Client: Here are the two sequences. The target is phosphonoacetate hydrolase from bacteria, possibly only one domain of it:
MNAAPACPQCSMENTYPDGALYVCADCGHEWSKAVGIDTASDPESSVVRDANGNVLSDGDSVVLAKDLRVKGSSITLKMGTRVKNIRIVGGDHEIDCKTDAGSFMLKACFLKKA
The starting binder is a nanobody, a single antibody domain that binds mainly through three loops, CDR1 to CDR3:
QVQLVESGGGLVQAGDSLTLSCAASGRISSNYNVGWFRQHPGKEREFVASIFWRYGTTYYADSVKGRFTISRDDVKNMVYLQMNSLKPEDTAVYYCAAVDPRYVDDDPDDDYYWGQGTQVTVSS
Where do the two meet?

Consultant: Every structure and every binding effect discussed here is a computed prediction, not a laboratory measurement. Both chains are numbered sequentially, so the nanobody numbers follow no antibody scheme.

In the starting model, CDR3 does most of the work. The binder's V99 packs on the target's K71, and V104 reaches the greasy patch of L68, F104 and L106. The binder's acids face target lysines: D105 pairs with K71 and K107, D106 with K66, and D111 with K71. Elsewhere, the side chains of N33, S50 and Y112 hydrogen-bond to the target backbone around G72, and Y59 packs on S73 and I75.

Client: Call the running best the parent. The first round changes one CDR3 residue. Does V99T compromise binding relative to the parent?

Consultant: Yes, the predictions have it compromising binding badly, so the parent stays. V99 packs on the target's K71, and T99 still does. Around it, however, the binder's F37 no longer packs on G72, and D105 no longer packs on K71. Threonine is more polar than valine, which may suit this packed spot less well.

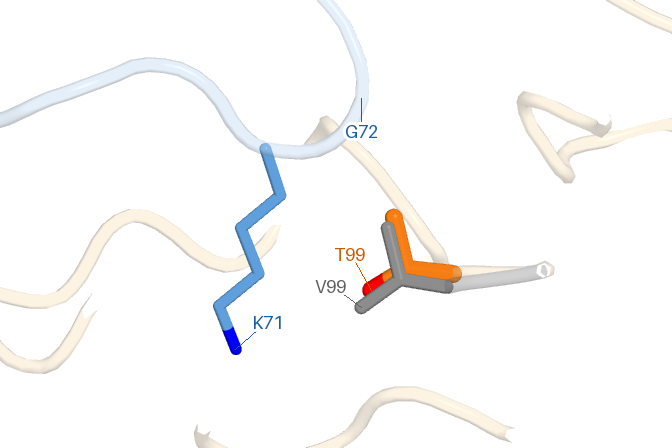
Close-up of V99T, with the old side chain in gray, the new one in orange, and target residues K71 and G72 in blue. Here and below, any dashes link polar atoms that lie close in one sampled model; some don't hold up in repeat predictions, and the text doesn't count them.

Client: Next is D110T, late in CDR3. Is it a stronger binder than the parent?

Consultant: Yes, it is predicted to be stronger, and D110T becomes the parent. D110 meets the target's K71 through a backbone hydrogen bond only. T110 keeps that bond and adds one from its side chain, which probably accounts for the gain.

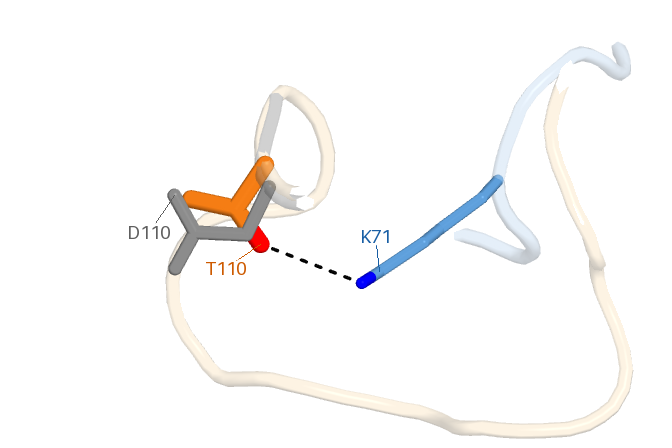
Close-up of D110T, with target residue K71.

Client: The next round pairs a CDR2 edit with a CDR3 edit, Y59S/D106M. Would you anticipate that it binds less well than the parent?

Consultant: Yes, much weaker binding is predicted, and the parent stands. Y59 packs on the target's S73 and I75; S59 replaces that with hydrogen bonds to S74. D106 forms a salt bridge with K66 and packs on F110, while M106 only packs on those two. Losing an aromatic ring and a charge pair may both hurt, but the round cannot separate them.

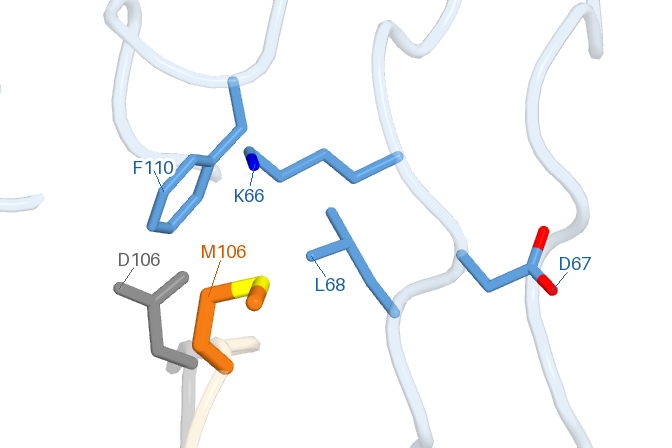
Close-up of D106M from the Y59S/D106M round, with target residues K66, D67, L68 and F110.

Client: Now two CDR3 acids change together, D106N/D111T. Does the design gain or lose affinity?

Consultant: It loses affinity by a wide margin in the predictions, so the parent is unchanged. N106 makes only weak contact where D106 had its salt bridge with the target's K66. T111 offers K71 a hydrogen bond in place of D111's salt bridge. The binder's D105 and P108 also lose their packing on K71 and R69. Giving up two negative charges opposite lysines is a likely cause, though neither edit can be blamed alone.

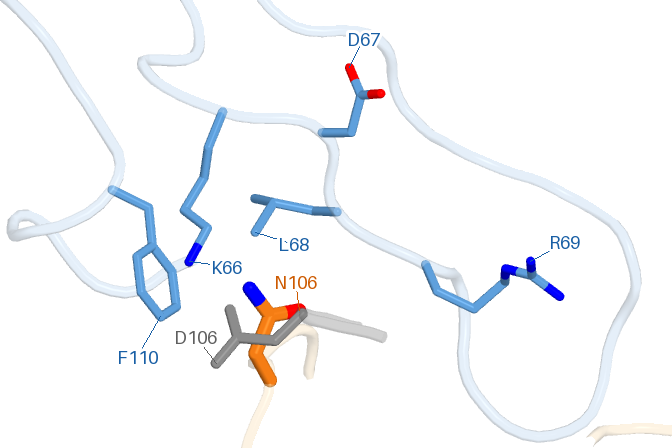
Close-up of D106N from the D106N/D111T round, with target residues K66, D67, L68, R69 and F110.

Client: Y59R/R102I returns to CDR2 and adds a mid-CDR3 edit. Does it weaken or strengthen the grip on the target?

Consultant: It is predicted to weaken it, and the parent stays. R59 packs on the target's I75 but no longer on S73. I102 keeps R102's backbone-to-backbone hydrogen bond with M105 and adds packing on F104 and M105. Since position 102 gains contacts, the loss of the ring at 59 is the likelier problem, but the two edits were not tested apart.

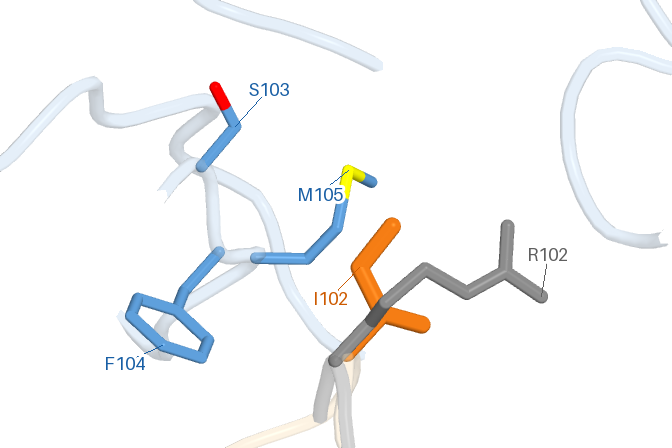
Close-up of R102I from the Y59R/R102I round, with the old binder laid onto the new pose and target residues S103, F104 and M105.

Client: N33D is a single CDR1 edit. Does binding get worse or better?

Consultant: Much worse, most likely; the parent holds. The side chain of N33 hydrogen-bonds to the target backbone at K71 and G72 and packs on G72. With D33 the model settles on no reliable pose, so there are no new contacts to compare. Swapping a neutral amide for a charged acid may be what this snug spot cannot absorb.

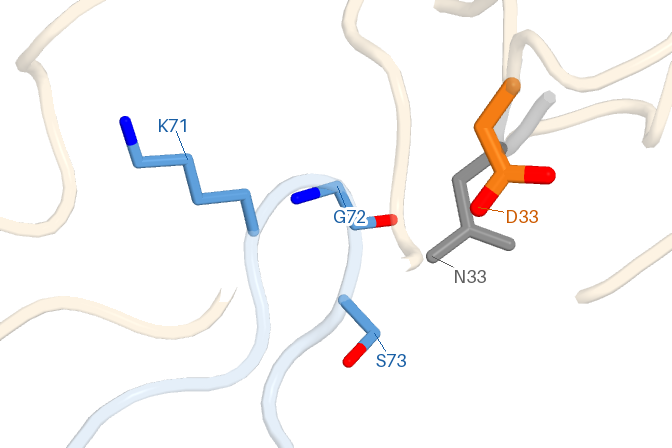
Close-up of N33D, with target residues K71, G72 and S73.

Client: D100N/D109Y changes two more CDR3 acids. Does it compromise binding relative to the parent?

Consultant: No, it is a predicted improvement, and both edits carry forward. Position 100 touches the target's K71 only lightly before and after, and position 109 has no steady target contact either way. The visible change is at the binder's R102, which gains a salt bridge with the target's D96 and packing on its M105, while also coming near its like-charged R87. These contacts do not settle why the design improves, or which edit matters.

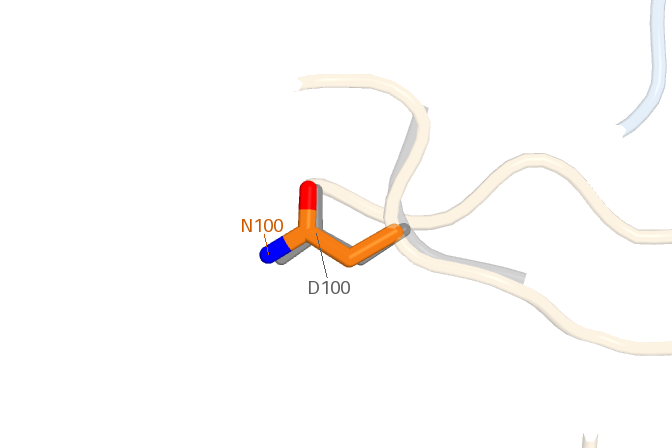
Close-up of D100N from the D100N/D109Y round, with no target residue close enough to be drawn.

Client: P101R sits beside that arginine in CDR3. Is it a stronger binder than the parent?

Consultant: No, it is predicted to be equivalent, so the parent stays. P101 and R101 both make only light contact with the target. Nearby, the binder's Y103 gains a backbone hydrogen bond and packing at K71, but V104 loses its backbone hydrogen bond to H93 and P108 its packing on R69. Gains and losses may simply offset each other.

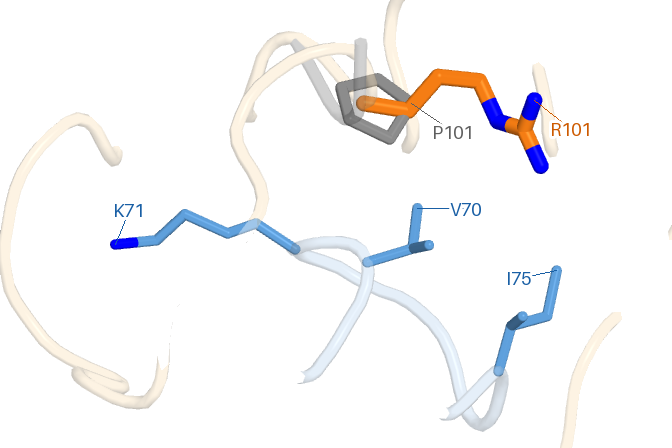
Close-up of P101R, with the old binder laid onto the new pose and target residues V70, K71 and I75.

Client: V104I/T110D pairs a bulkier greasy side chain with a return to aspartate at 110. Would you anticipate that it binds less well than the parent?

Consultant: No, comparable binding is predicted, and the parent is kept. I104 holds V104's contacts with the target and adds packing on V70, L77 and F110. D110 keeps the backbone hydrogen bond to K71 but lacks T110's side-chain one, and the binder's D111 loses its salt bridge with K71. A gain at 104 may be cancelled by losses around K71.

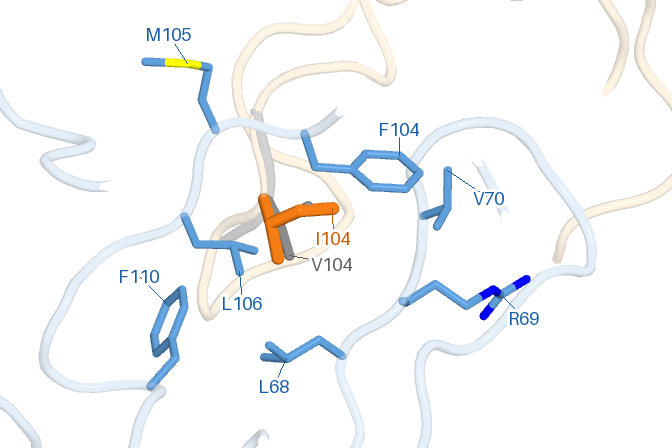
Close-up of V104I from the V104I/T110D round, with target residues L68, R69, V70, F104, M105, L106 and F110.

Client: P101A/V104I keeps the isoleucine, leaves T110 alone and trims the proline. Does it gain or lose affinity?

Consultant: It gains affinity in the predictions, and P101A/V104I joins the parent. A101 touches the target as lightly as P101 did. I104 again spreads over V70, L77 and F110 as well as L68, F104 and L106. Its larger greasy surface is a plausible source of the gain, but P101A was never tried alone, so its share is unknown.

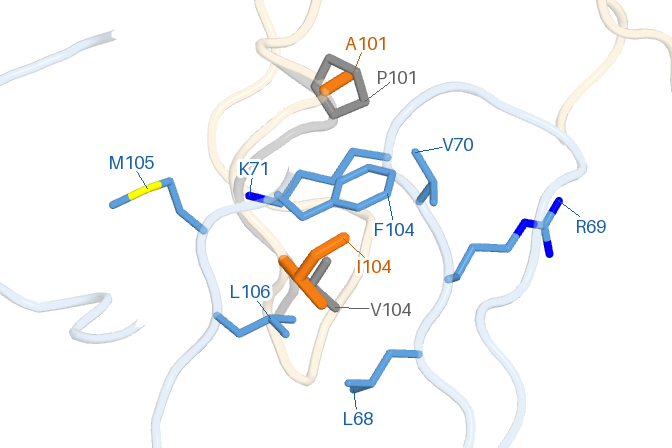
Close-up of V104I and P101A, with the old binder laid onto the new pose and target residues L68, R69, V70, K71, F104, M105 and L106.

Client: D105R reverses a charge in the middle of CDR3. Does it weaken or strengthen the grip?

Consultant: It is expected to weaken it severely, so the parent remains. D105 has a salt bridge with the target's K71 and a hydrogen bond to H93. R105 packs on H93 but sits near K107, another positive charge. New hydrogen bonds from the binder's N31 and Y32 to E30 and D18 do not make up for it. Placing positive against positive is the probable fault.

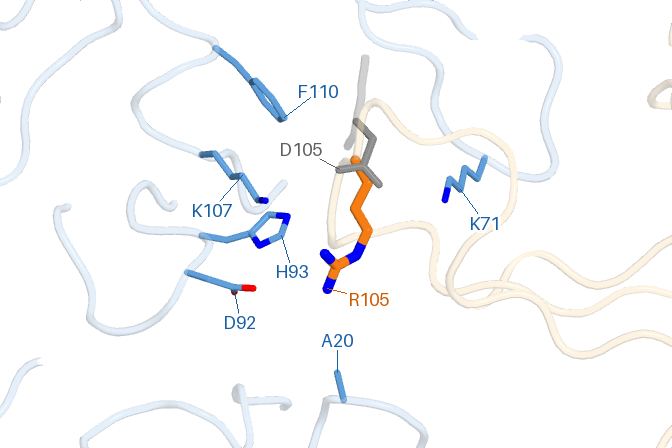
Close-up of D105R, with target residues A20, K71, D92, H93, K107 and F110.

Client: R102K swaps one positive side chain for another. Does binding get worse or better?

Consultant: Most likely neither; the parent stays. R102 has a salt bridge with the target's D96 and packs on S103 and M105. K102 loses the salt bridge and the S103 contact, but keeps the packing on M105 and the backbone hydrogen bond there. That suggests the D96 salt bridge contributes little to the predicted binding.

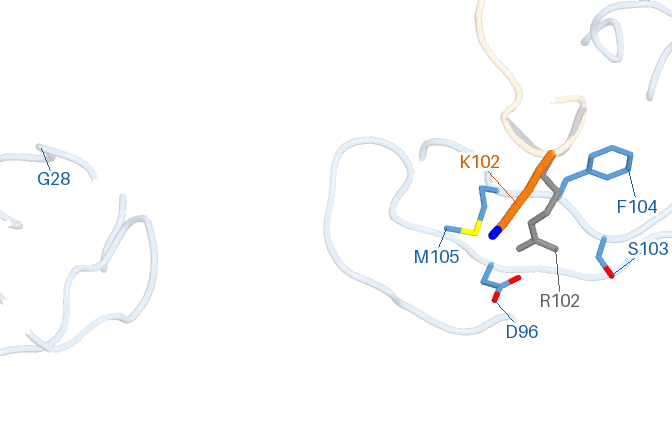
Close-up of R102K, with target residues G28, D96, S103, F104 and M105.

Client: D106F puts an aromatic ring at 106. Does it compromise binding relative to the parent?

Consultant: Yes, heavily, by prediction, and the parent is retained. D106 pairs with the target's K66 and packs on F110. F106 yields no trustworthy pose, so its contacts cannot be read. Phenylalanine has no charge to offer K66, which fits the poor results of the rounds containing D106M and D106N.

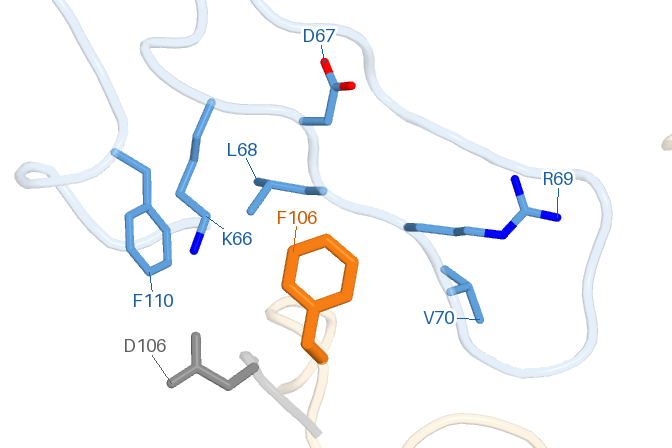
Close-up of D106F, with target residues K66, D67, L68, R69, V70 and F110.

Client: Y103V/Y112N removes two CDR3 tyrosines. Is it a stronger binder than the parent?

Consultant: No, it is predicted to be far weaker, so the parent stands. Y103 packs on the target's E30, H93 and M105, whereas V103 reaches only H93. Y112 hydrogen-bonds to the backbone of G72 and packs there; N112 just grazes K71. The binder's D105 also loses its salt bridge with K71. The missing aromatic surface probably matters, but the blame cannot be divided.

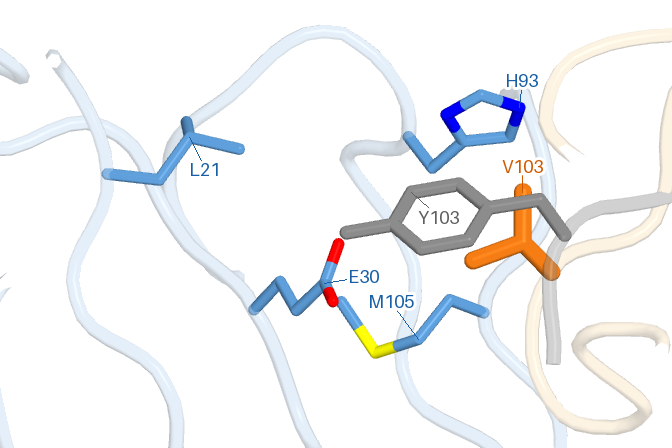
Close-up of Y103V from the Y103V/Y112N round, with target residues L21, E30, H93 and M105.

Client: N100R/I104L adds a positive charge and reshapes the greasy side chain at 104. Would you anticipate that it binds less well than the parent?

Consultant: Yes, it is predicted to bind much less well, and the parent is unchanged. N100 hydrogen-bonds to the target's E30; R100 forms salt bridges with E30 and D92. L104 keeps most of I104's packing, gaining R69 but losing F110. The whole pose shifts, and the binder's R102 loses its packing on M105. The listed contacts do not explain so large a drop, nor show which edit causes it.

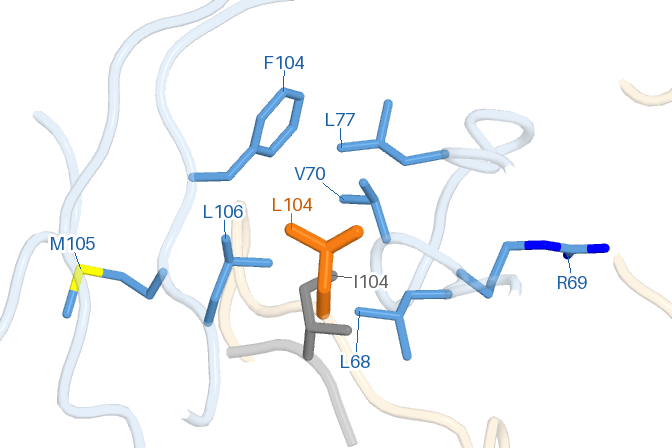
Close-up of I104L from the N100R/I104L round, with target residues L68, R69, V70, L77, F104, M105 and L106.

Client: Y59F removes only a hydroxyl in CDR2. Does it gain or lose affinity?

Consultant: Neither; affinity is predicted to be conserved, and the parent stays. F59 packs on the target's S73 and I75 just as Y59 does. The ring, rather than the hydroxyl, seems to be what counts here.

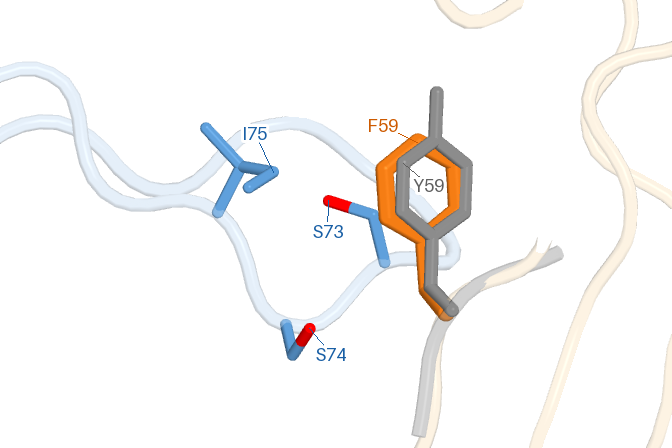
Close-up of Y59F, with target residues S73, S74 and I75.

Client: S30K places a lysine in CDR1. Does it weaken or strengthen the grip?

Consultant: Neither; the grip is predicted to be essentially unchanged, and the parent is kept. Position 30 has no steady target contact before or after. The binder's Y32 and Y113 gain hydrogen bonds to D18, and Y103 gains packing on L21, yet none of this shifts the prediction.

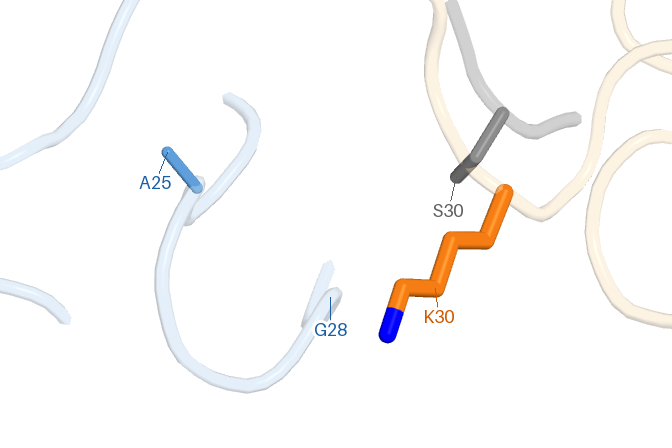
Close-up of S30K, with target residues A25 and G28.

Client: A101Y/T110E changes two CDR3 positions seen earlier. Does binding get worse or better?

Consultant: Worse, most likely, so the parent stays. Y101 packs on the target's V70 and F104, which A101 only brushes. E110 keeps the backbone hydrogen bond to K71 but loses the side-chain one that T110 makes. The binder's D105 gains a salt bridge with K107. Losing the threonine's extra bond may contribute, but the edits were not separated.

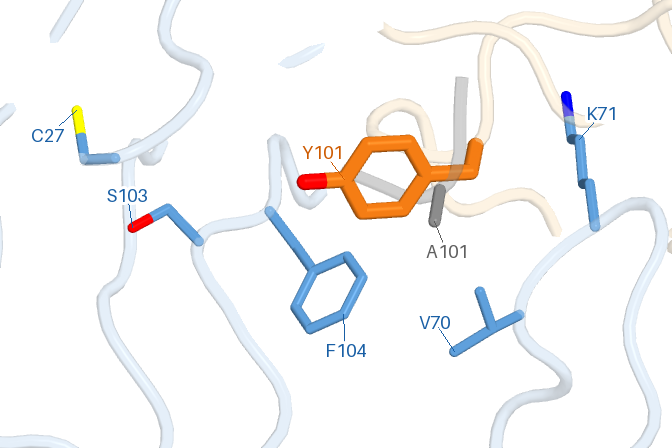
Close-up of A101Y from the A101Y/T110E round, with target residues C27, V70, K71, S103 and F104.

Client: That was the last round. Which design finishes as the overall best?

Consultant: The parent from P101A/V104I. It differs from the start by D100N, P101A, V104I, D109Y and D110T, all in CDR3, and is predicted to bind far better than the start. Its sequence is:
QVQLVESGGGLVQAGDSLTLSCAASGRISSNYNVGWFRQHPGKEREFVASIFWRYGTTYYADSVKGRFTISRDDVKNMVYLQMNSLKPEDTAVYYCAAVNARYIDDDPYTDYYWGQGTQVTVSS

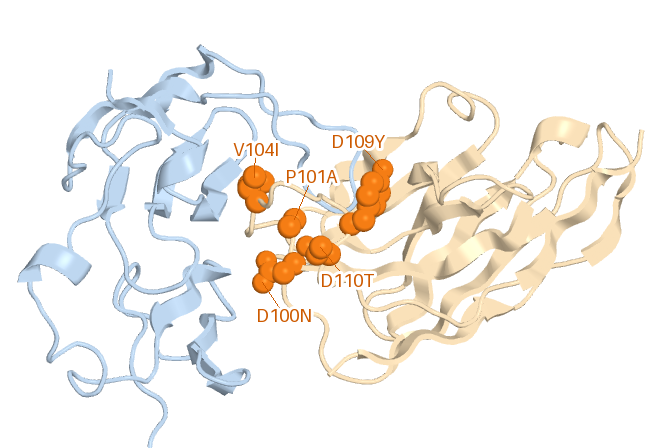
The whole final complex, with the target in pale blue, the binder in pale orange, and the side chains that differ from the start as orange spheres.

Client: So what does this target want from a binder?

Consultant: The predictions favor negative charge facing the target's lysines. D105, opposite K71, is the clearest case, since reversing its charge is costly. D106, opposite K66, looks just as demanding: phenylalanine fails there alone, and methionine and asparagine sit in failing pairs. D111 is less certain, because its salt bridge disappears both in a poor round and in one that matches its parent.

Around G72, keep N33, whose neutral amide does not tolerate becoming an acid. Keep V99 against K71, where even threonine is costly. Keep an aromatic ring at 59, where phenylalanine serves as well as tyrosine. Y103 and Y112 look valuable, but they were only removed together.

At 104, a greasy side chain suits the patch from L68 to F110. Isoleucine is favored over valine, with some doubt because it never changed alone. Threonine at 110 beats aspartate, apparently through its extra hydrogen bond to K71.

Other positions are more forgiving. Lysine replaces arginine at 102 without a predicted cost, and S30K and P101R change little. The things to avoid are positive charge at 105, loss of the acid at 106, and polar or charged swaps at snug spots such as 33 and 99. A new contact is not a gain in itself: several rounds add contacts and still fall behind.